Side-chain substitutions in an antibody Fv modelled against an Acinetobacter DUF2004 protein

The target was a DUF2004 domain-containing protein from Acinetobacter, possibly a single domain of it.

Target sequence: MNKELSARAVLQQAAINSTHPFHNAILEFIQHHLDEIETSYWQKYFHTAQPSLIQVVEKLEFKSNTLPDDELDIEEMTYYENHLDFSLPDEISQYVICVVFEEDSIIDVCMES

Starting Fv, with heavy (H:) and light (L:) chains each numbered sequentially: VH: DVQLKQSGPGLVQPSQSLSITCTVSGFPLSLGNWHWVRQSPGKGLEWLGVIKPLGETHYNAAFISRLTISKDNSKSQVFFKMNSLQANDTGIYYCGRLRSSSNLDYWGQGTSVTVSS VL: DIQMTQTTSSLSASLGDRVTISCRASQDIKKFLNWYQQKPDGTVKLLIYYASLLYSGVPSRFSGSGSGTDYSLTISNLEQEDIATYFCQQDHDYPWTFGGGTKLEIK

Structure prediction before any mutation:
């Protein structure tokens, strides 16, 4: 299963459904950045001063691990296979949304730095 | 269902070491951040440190010289050790799970520690 | 270190009341503020995170607000089970620090 595609699907579901278990993780991330980043960024990348949760989620960029495989041990490889980080466009923020897997199941969505 | 169950002695002699084990069920230890917090009459709640998924630790500077946090993923256990206890280290010690960037959503039941003569 | 101050250490109120517990940070913590409830038996539960987001399963009579350095927890329609000590905690910077707590008693 493609974990990036699964992660993006869950983030979208969490963004549109206010009762979703991970909805508040999306809220925390987006509210923080709406508070801290200038309106001109939102106009440039989202064509609005107040993007919706789903608008932001749809433009998140996947941040893959760039270290060579031969520099990672088995625990590190397992960790990066199970922790998928997504960021706002143009690397404007130190924070990411991290989607955490156990095997093929998503068990957590959280804001990380 | 996530549970954190703590074990360890309640009475410690001055200058001795304190060891507490936090046993976790319902969540993989290797995917979590495991924090320790204590509560004392004189200082209230104090954050002591964390062990991250890949084993990196961060300690409160006030405790770094005498505190060790470690874990064994295969046993689902987090270990807390603090050396050179004195009377002002008396309090309740908690382990906790960090679910993400900053909220301790599951806490252990607490280990009451008394440092006495 | 960021100091967290809860100036009210003890608060007494009647069932059904609305109470507000205040918390002040020594610097801007950008809404990285959590509220915990500690019951008399020592059990600790997360109530609110990121200043105003309600943790799953927490009754809606609990709410949080604030920004910058000034934050508050509000409990509406006070119930007997709300007898507890309430702590704010910042997680903006290490070391994480807690307020001194506000003990809520019901008349």
């Amino acid at each position: 299963m493609n974990k990036e595609l699964s992660a993006r699907a869950v983030l979208q579901q969490a963004a549109i459904n206010s009762t979703h278990p991970f909805h508040n993780a999306i809220l925390e991330f987006i509210q923080h950045h709406l508070d801290e980043i200038e309106t001109s960024y939102w106009q440039k990348y989202f064509h609005t001063a107040q993007p919706s949760l789903i608008q932001v989620v749809e433009k998140l960029e996947f941040k893959s691990n760039t270290l060579p495989d031969d520099e990672l041990d088995i625990e590190e490889m397992t960790y990066y296979e199970n922790h998928l980080d997504f960021s706002l466009p143009d690397e404007i923020s130190q924070y990411v949304i991290c989607v955490v897997f156990e095997e093929d199941s998503i068990i957590d969505v959280c804001m990380e730095s | 269902d996530v549970q954190l169950k703590q074990s360890g002695p309640g009475l410690v002699q001055p200058s001795q070491s304190l060891s507490i084990t936090c046993t976790v069920s319902g969540f993989p230890l290797s995917l979590g951040n495991w924090h320790w917090v204590r509560q004392s009459p004189g200082k209230g709640l104090e954050w002591l440190g964390v062990i991250k998924p890949l084993g990196e630790t961060h300690y409160n500077a006030a405790f770094i010289s005498r505190l060790t946090i470690s874990k064994d993923n295969s046993k689902s256990q987090v270990f807390f050790k603090m050396n050179s206890l004195q009377a002002n280290d008396t309090g309740i010690y908690y382990c906790g799970r960090l679910r993400s960037s900053s909220n301790l959503d599951y806490w252990g039941q607490g280990t009451s520690v008394t440092v006495s003569s | 270190d960021i100091q967290m101050t809860q100036t009210t250490s003890s608060l007494s109120a009647s069932l059904g009341d609305r109470v507000t517990i205040s918390c002040r940070a020594s610097q801007d913590i950008k809404k990285f503020l959590n509220w915990y409830q500690q019951k008399p038996d020592g059990t600790v539960k997360l109530l609110i995170y990121y200043a105003s987001l309600l943790y799953s399963g927490v009754p809606s009579r609990f709410s949080g607000s604030g920004s910058g350095t000034d934050y508050s927890l509000t409990i509406s329609n006070l119930e007997q089970e709300d007898i507890a000590t309430y702590f704010c905690q910042q997680d903006h910077d290490y070391p994480w620090t807690f307020g001194g707590g506000t003990k809520l008693e019901i008349k």

All structures and binding outcomes here are computed predictions, with no measurements behind them.

The first variant, H:Gly55Ser/H:Arg99Gly/L:Tyr55His, ranked worse than the starting design. H:Arg99, in CDR-H3, had lain against the target's strand residue Asp108 and formed a salt bridge with it, whereas the other two positions had no steady contact. Glycine offers neither the charge nor the reach of arginine, a plausible cause, but the variant could not be placed reliably on the target.

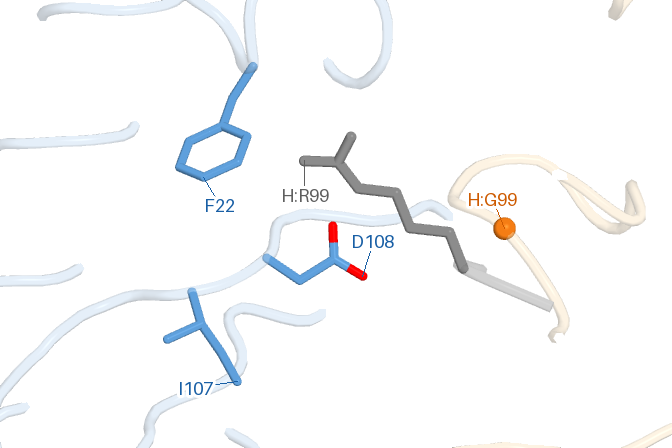
H:Arg99Gly near target Phe22, Ile107 and Asp108, with the old side chain gray, the new one orange and target residues blue. Each close-up shows one of several predicted models, with close polar atoms joined by dashes; only those that persist from model to model count as bonds in the text.

H:Pro53Ile/H:His58Tyr, also made from the starting design, was predicted to be very damaging. In CDR-H2, H:Pro53 had rested on the target's helical Tyr79, while H:His58 made no lasting contact. Proline restrains a loop as well as fitting well against aromatic rings, and isoleucine may have lost that restraint. No dependable complex emerged to test the idea.

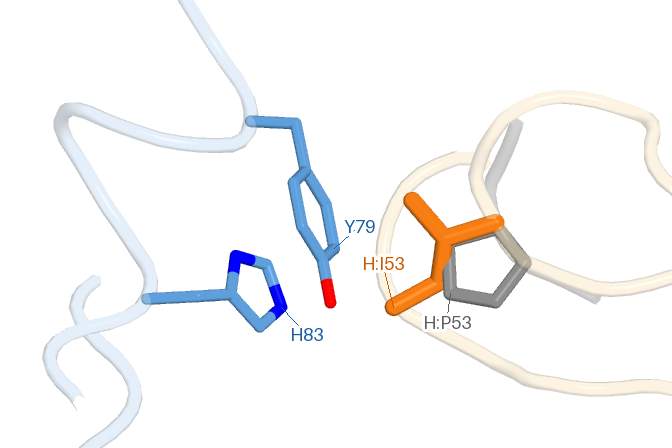
H:Pro53Ile beside target Tyr79 and His83.

With H:Leu31Gly/L:Asp91Tyr, predicted binding improved. The CDR-H1 leucine had pressed against target Glu102; glycine only grazed His83 and Val100, and nearby H:Pro28 gained contact with Ile107. In CDR-L3, L:Asp91 had lacked a steady partner, but tyrosine hydrogen-bonded to the target's helical Glu28. Exchanging a negative charge for a long hydrogen-bond donor should suit this acidic surface, although the two substitutions were not separated. This variant became the running best.

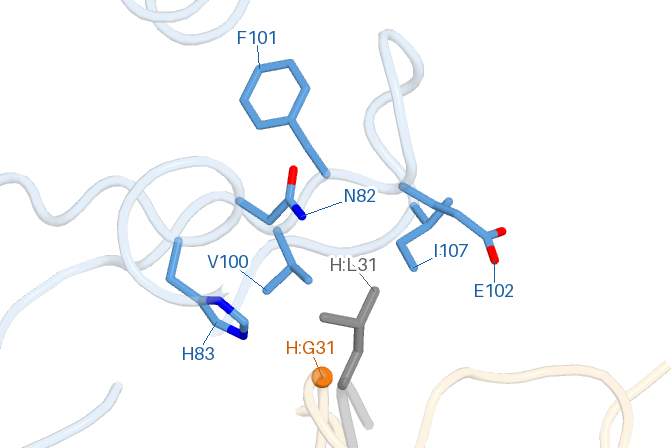
H:Leu31Gly among target Asn82, His83, Val100, Phe101, Glu102 and Ile107.

H:Phe27Asp/L:Leu54Glu ranked better than the running best. The CDR-H1 phenylalanine had covered target Ile107, and aspartate held no contact in its place. In CDR-L2, L:Glu54 kept the bond to Asn24 that leucine had made through its backbone. H:Ser101 gained a hydrogen bond to Asp108, while H:Arg99 lost its salt bridge there. These contacts did not readily explain the gain, but both substitutions were carried forward.

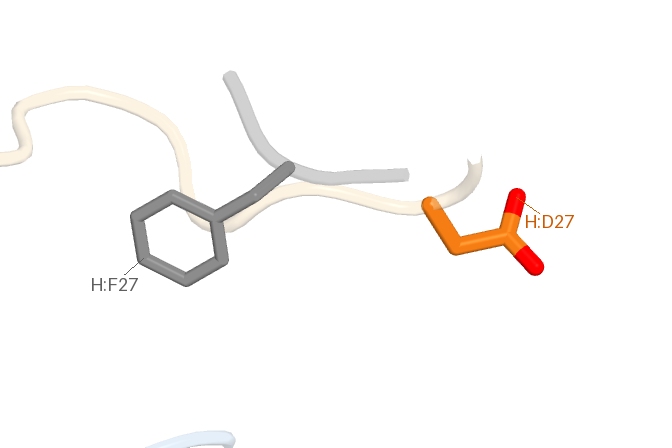
H:Phe27Asp, with the old binder laid onto the new pose and no target residue near enough to draw.

The modelled interaction became much weaker with H:Leu54Glu/L:Leu53Phe. H:Leu54 had touched target Glu76 and Tyr79; glutamate kept only Tyr79 and brought a negative charge toward an acidic helix. The hydrogen bond from H:Asn73 to Glu75 also vanished, as did that from H:Ser101 to Asp108. In CDR-L2, the bulkier L:Phe53 retained Leu27 and Glu28 but traded Asn24 for Gln31. Charge repulsion, altered fit or both could have been responsible.

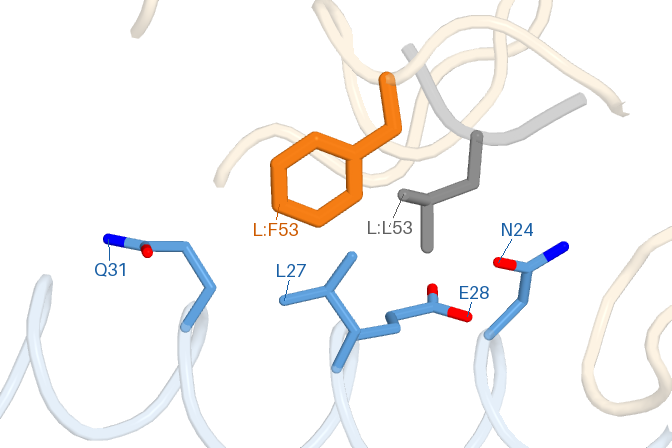
L:Leu53Phe beside target Asn24, Leu27, Glu28 and Gln31.

L:Phe32Ser/L:Tyr50Gln ranked far worse than the running best. L:Phe32, in CDR-L1, had nestled among target His32, Tyr95 and Met111. L:Tyr50, in CDR-L2, had lain along Glu28, Gln31 and His32 and hydrogen-bonded to the His32 backbone. Smaller polar side chains probably could not replace these broad aromatic surfaces, and the binding arrangement became uncertain.

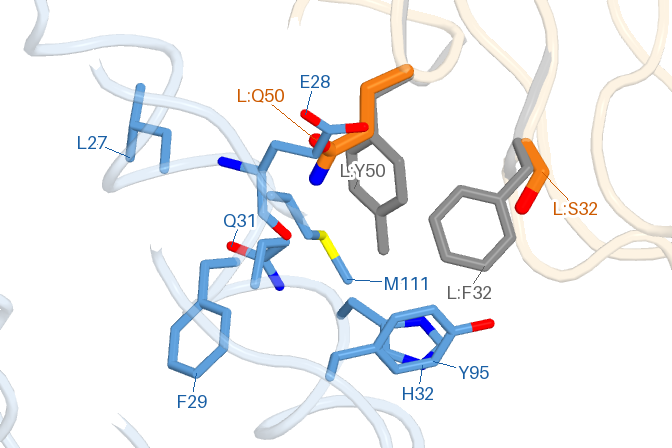
L:Tyr50Gln and L:Phe32Ser laid onto the earlier pose, near target Glu28, Gln31, His32, Tyr95 and Met111.

For H:Ser102Tyr/L:Phe32Asn, predicted binding was sharply reduced. H:Ser102 in CDR-H3 had merely brushed target Pro21, and tyrosine may have been too large there. Asparagine at L:32 again removed the ring that met His32, Tyr95 and Met111. Without a trustworthy model of the complex, both explanations remained tentative.

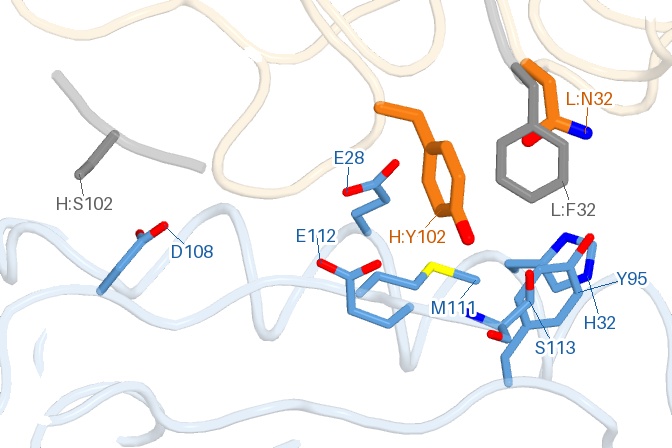
H:Ser102Tyr and L:Phe32Asn laid onto the earlier pose, near target His32, Tyr95, Asp108 and Met111.

H:Asp27Phe/L:Tyr49Ala/L:Tyr50Phe was predicted to be highly advantageous. The restored H:Phe27 lay against target Ile107 and Asp108, where aspartate had found no partner. Framework residue L:Tyr49 had touched Asn24 and Glu28, and alanine gave up both contacts. L:Phe50 lost the hydrogen bond to the His32 backbone but still covered Glu28, Gln31 and His32, suggesting that the ring mattered more than its hydroxyl. Recovered nonpolar contact and extra room beside Glu28 may both have contributed. All three substitutions entered the running best.

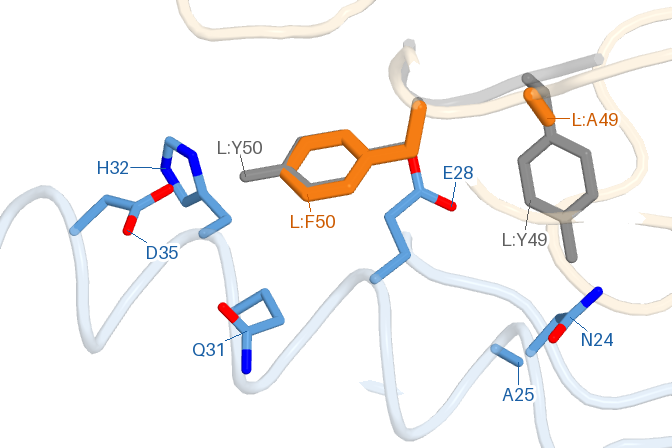
L:Tyr50Phe and L:Tyr49Ala beside target Asn24, Ala25, Glu28, Gln31, His32 and Asp35.

H:Pro53Ile/L:Glu54Leu ranked worse than this new running best. Isoleucine kept the proline's contact with target Tyr79 and added His83, while L:Leu54 preserved the backbone bond to Asn24. No lost contact accounted for the decline. Both variants containing H:Ile53 had fared poorly, consistent with a preference for proline, although each carried a second change.

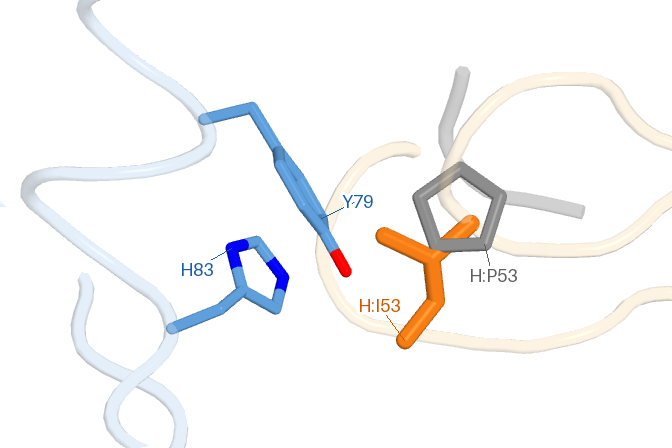
H:Pro53Ile next to target Tyr79 and His83.

L:Phe50Gln/L:Glu54Gln was predicted to be very harmful. Glutamine at L:50 still touched target Glu28 and hydrogen-bonded to its backbone, but no longer covered Gln31 or His32. At L:54 the backbone bond to Asn24 survived. The likelier cause was therefore the missing ring, for which a new hydrogen bond seemed poor compensation.

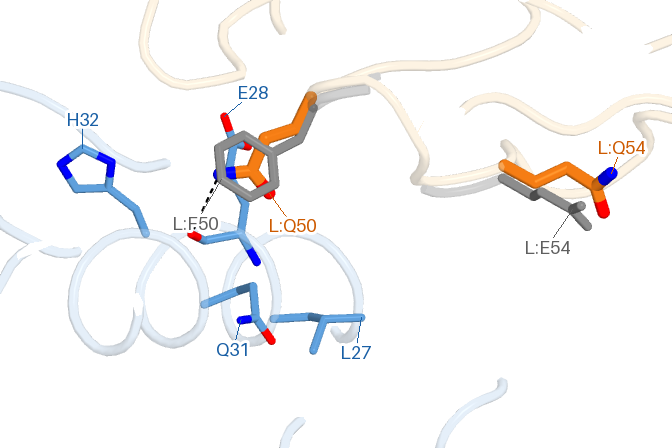
L:Phe50Gln and L:Glu54Gln near target Leu27, Glu28, Gln31 and His32.

H:Leu54Tyr/H:Arg99Lys/L:Phe50Lys greatly reduced predicted binding. In the running best, H:Leu54 met target Glu75 and Tyr79, H:Arg99 now formed a salt bridge with Glu28, and L:Phe50 covered the helix around His32. Lysine keeps arginine's charge but lacks its flat, multiply hydrogen-bonding tip, and it cannot mimic a phenyl ring. The variant had no well-defined placement, and the loss could not be assigned to one substitution.

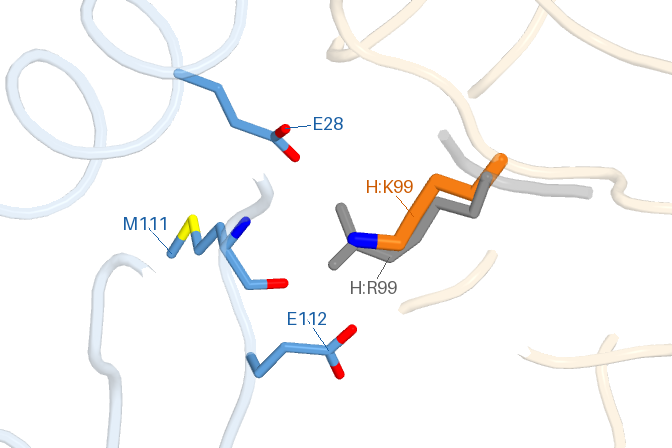
H:Arg99Lys laid onto the earlier pose, near target Glu28, Met111 and Glu112.

The modelled interaction weakened with H:Gly31Asn/H:Ser101Asp. Asparagine turned the glycine's glancing approach into firm contact with target His83 and Val100, including a hydrogen bond to His83. In CDR-H3, however, H:Ser101 had touched Ala25 and hydrogen-bonded to the Met111 backbone, whereas aspartate only lay against Cys110. Losing the hydroxyl and adding a charge near Glu28 and Asp108 may have outweighed the new contacts.

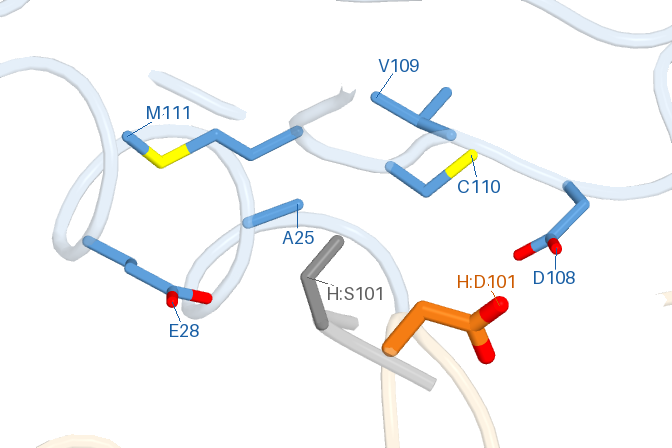
H:Ser101Asp among target Ala25, Glu28, Asp108, Val109, Cys110 and Met111.

H:Ser101Ala/L:Phe50His was predicted to be harmful. Alanine lost the serine's bond to the target's Met111 backbone and only skimmed Ala25 and other nearby residues. The smaller, more polar histidine ring kept Glu28 and His32 but missed Gln31. Either loss could have mattered, and the first again pointed to a role for the serine hydroxyl.

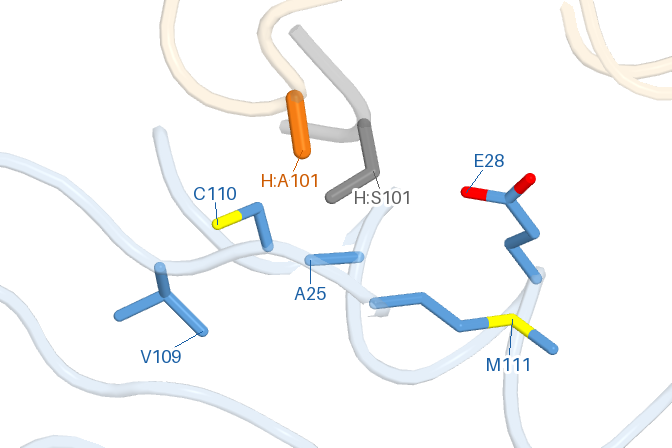
H:Ser101Ala among target Ala25, Glu28, Val109, Cys110 and Met111.

H:Ser100Arg/L:Phe50Met/L:Tyr55Phe ranked worse than the running best. H:Ser100 had scarcely reached target Asp108, and arginine settled against Tyr95 without forming a salt bridge. L:55 remained at the fringe of Asn24. Methionine at L:50, like histidine, held Glu28 and His32 but not Gln31, suggesting that a flexible nonpolar chain was an incomplete substitute for the ring.

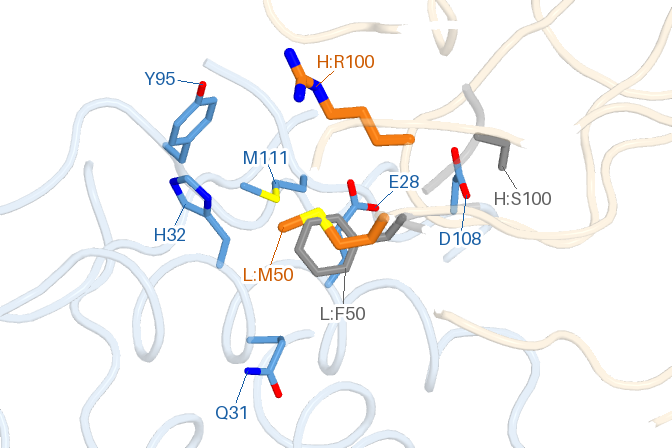
L:Phe50Met and H:Ser100Arg near target Glu28, Gln31, His32, Tyr95, Asp108 and Met111.

Predicted binding fell steeply with L:Lys30Val/L:Tyr91Phe. Valine in CDR-L1 touched target His32 and Glu36 but could not replace the lysine's salt bridge with Glu36. Phenylalanine lacked the hydroxyl that had bonded to Glu28 and hardly reached that residue. Each change removed a polar partner from a carboxylate, which probably explained the loss. Unlike the hydroxyl at L:50, the one at L:91 appeared worth keeping.

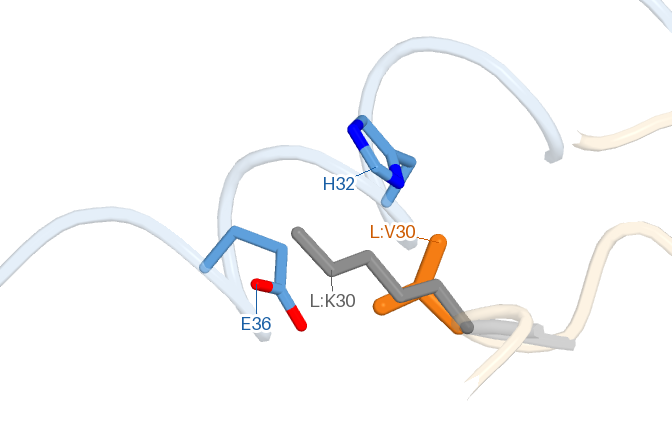
L:Lys30Val beside target His32 and Glu36.

H:Asn33Asp/L:Phe32Pro made the modelled interaction far weaker. H:Asn33, in CDR-H1, had been in faint contact with target Glu112, and aspartate set a like charge beside it. Proline at L:32 lost the phenylalanine's contacts with His32, Tyr95 and Met111, and neighbouring L:Lys30 no longer lay against Glu36. Repulsion and a vacated aromatic site probably acted together.

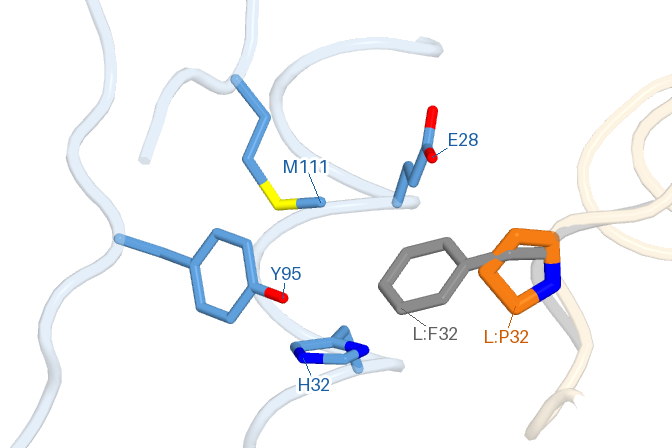
L:Phe32Pro near target Glu28, His32, Tyr95 and Met111.

The best design overall was thus the one produced by H:Asp27Phe/L:Tyr49Ala/L:Tyr50Phe. It differed from the start by H:Leu31Gly/L:Tyr49Ala/L:Tyr50Phe/L:Leu54Glu/L:Asp91Tyr, ranked far better, and had a confidently predicted interface.

Final design: VH: DVQLKQSGPGLVQPSQSLSITCTVSGFPLSGGNWHWVRQSPGKGLEWLGVIKPLGETHYNAAFISRLTISKDNSKSQVFFKMNSLQANDTGIYYCGRLRSSSNLDYWGQGTSVTVSS VL: DIQMTQTTSSLSASLGDRVTISCRASQDIKKFLNWYQQKPDGTVKLLIAFASLEYSGVPSRFSGSGSGTDYSLTISNLEQEDIATYFCQQYHDYPWTFGGGTKLEIK

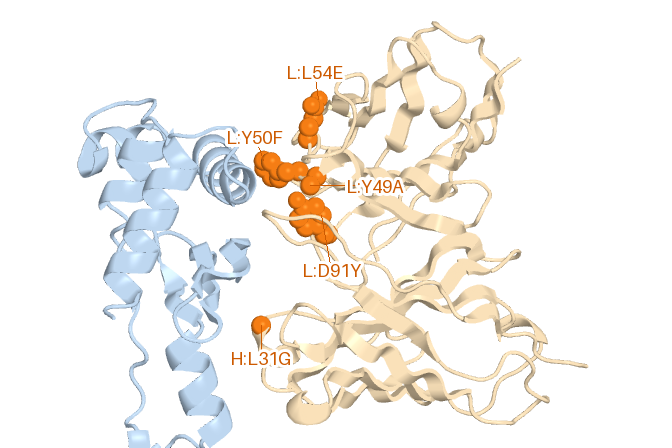
The whole final complex, with the target pale blue, the binder pale orange and side chains that differ from the start as orange spheres.

Taken together, the predictions favored aromatic cover for the target surface around His32, with L:Phe32 against His32, Tyr95 and Met111 and L:Phe50 along Glu28, Gln31 and His32. They favored positive charges or hydrogen-bond donors opposite the target's carboxylates: L:Lys30 at Glu36, L:Lys31 at Asp35, H:Arg97 at Asp108, and H:Arg99 and L:Tyr91 at Glu28. A small hydroxyl side chain at H:101 served the Met111 backbone. Nonpolar residues completed the interface, with H:Phe27 and H:Pro28 on Ile107, H:Pro53 and H:Leu54 on Tyr79, and L:Leu53 on Leu27. L:54 bonded to Asn24 through its backbone with every side chain tried, and the best design had small residues at H:31 and L:49.

The predictions argued against replacing the rings at L:32 and L:50 with smaller or more flexible groups, stripping carboxylates of their partners, and placing acidic residues at H:33, H:54 or H:101. Because every variant combined substitutions, these preferences remained inferences, best supported where a pattern recurred, as at L:32 and L:50.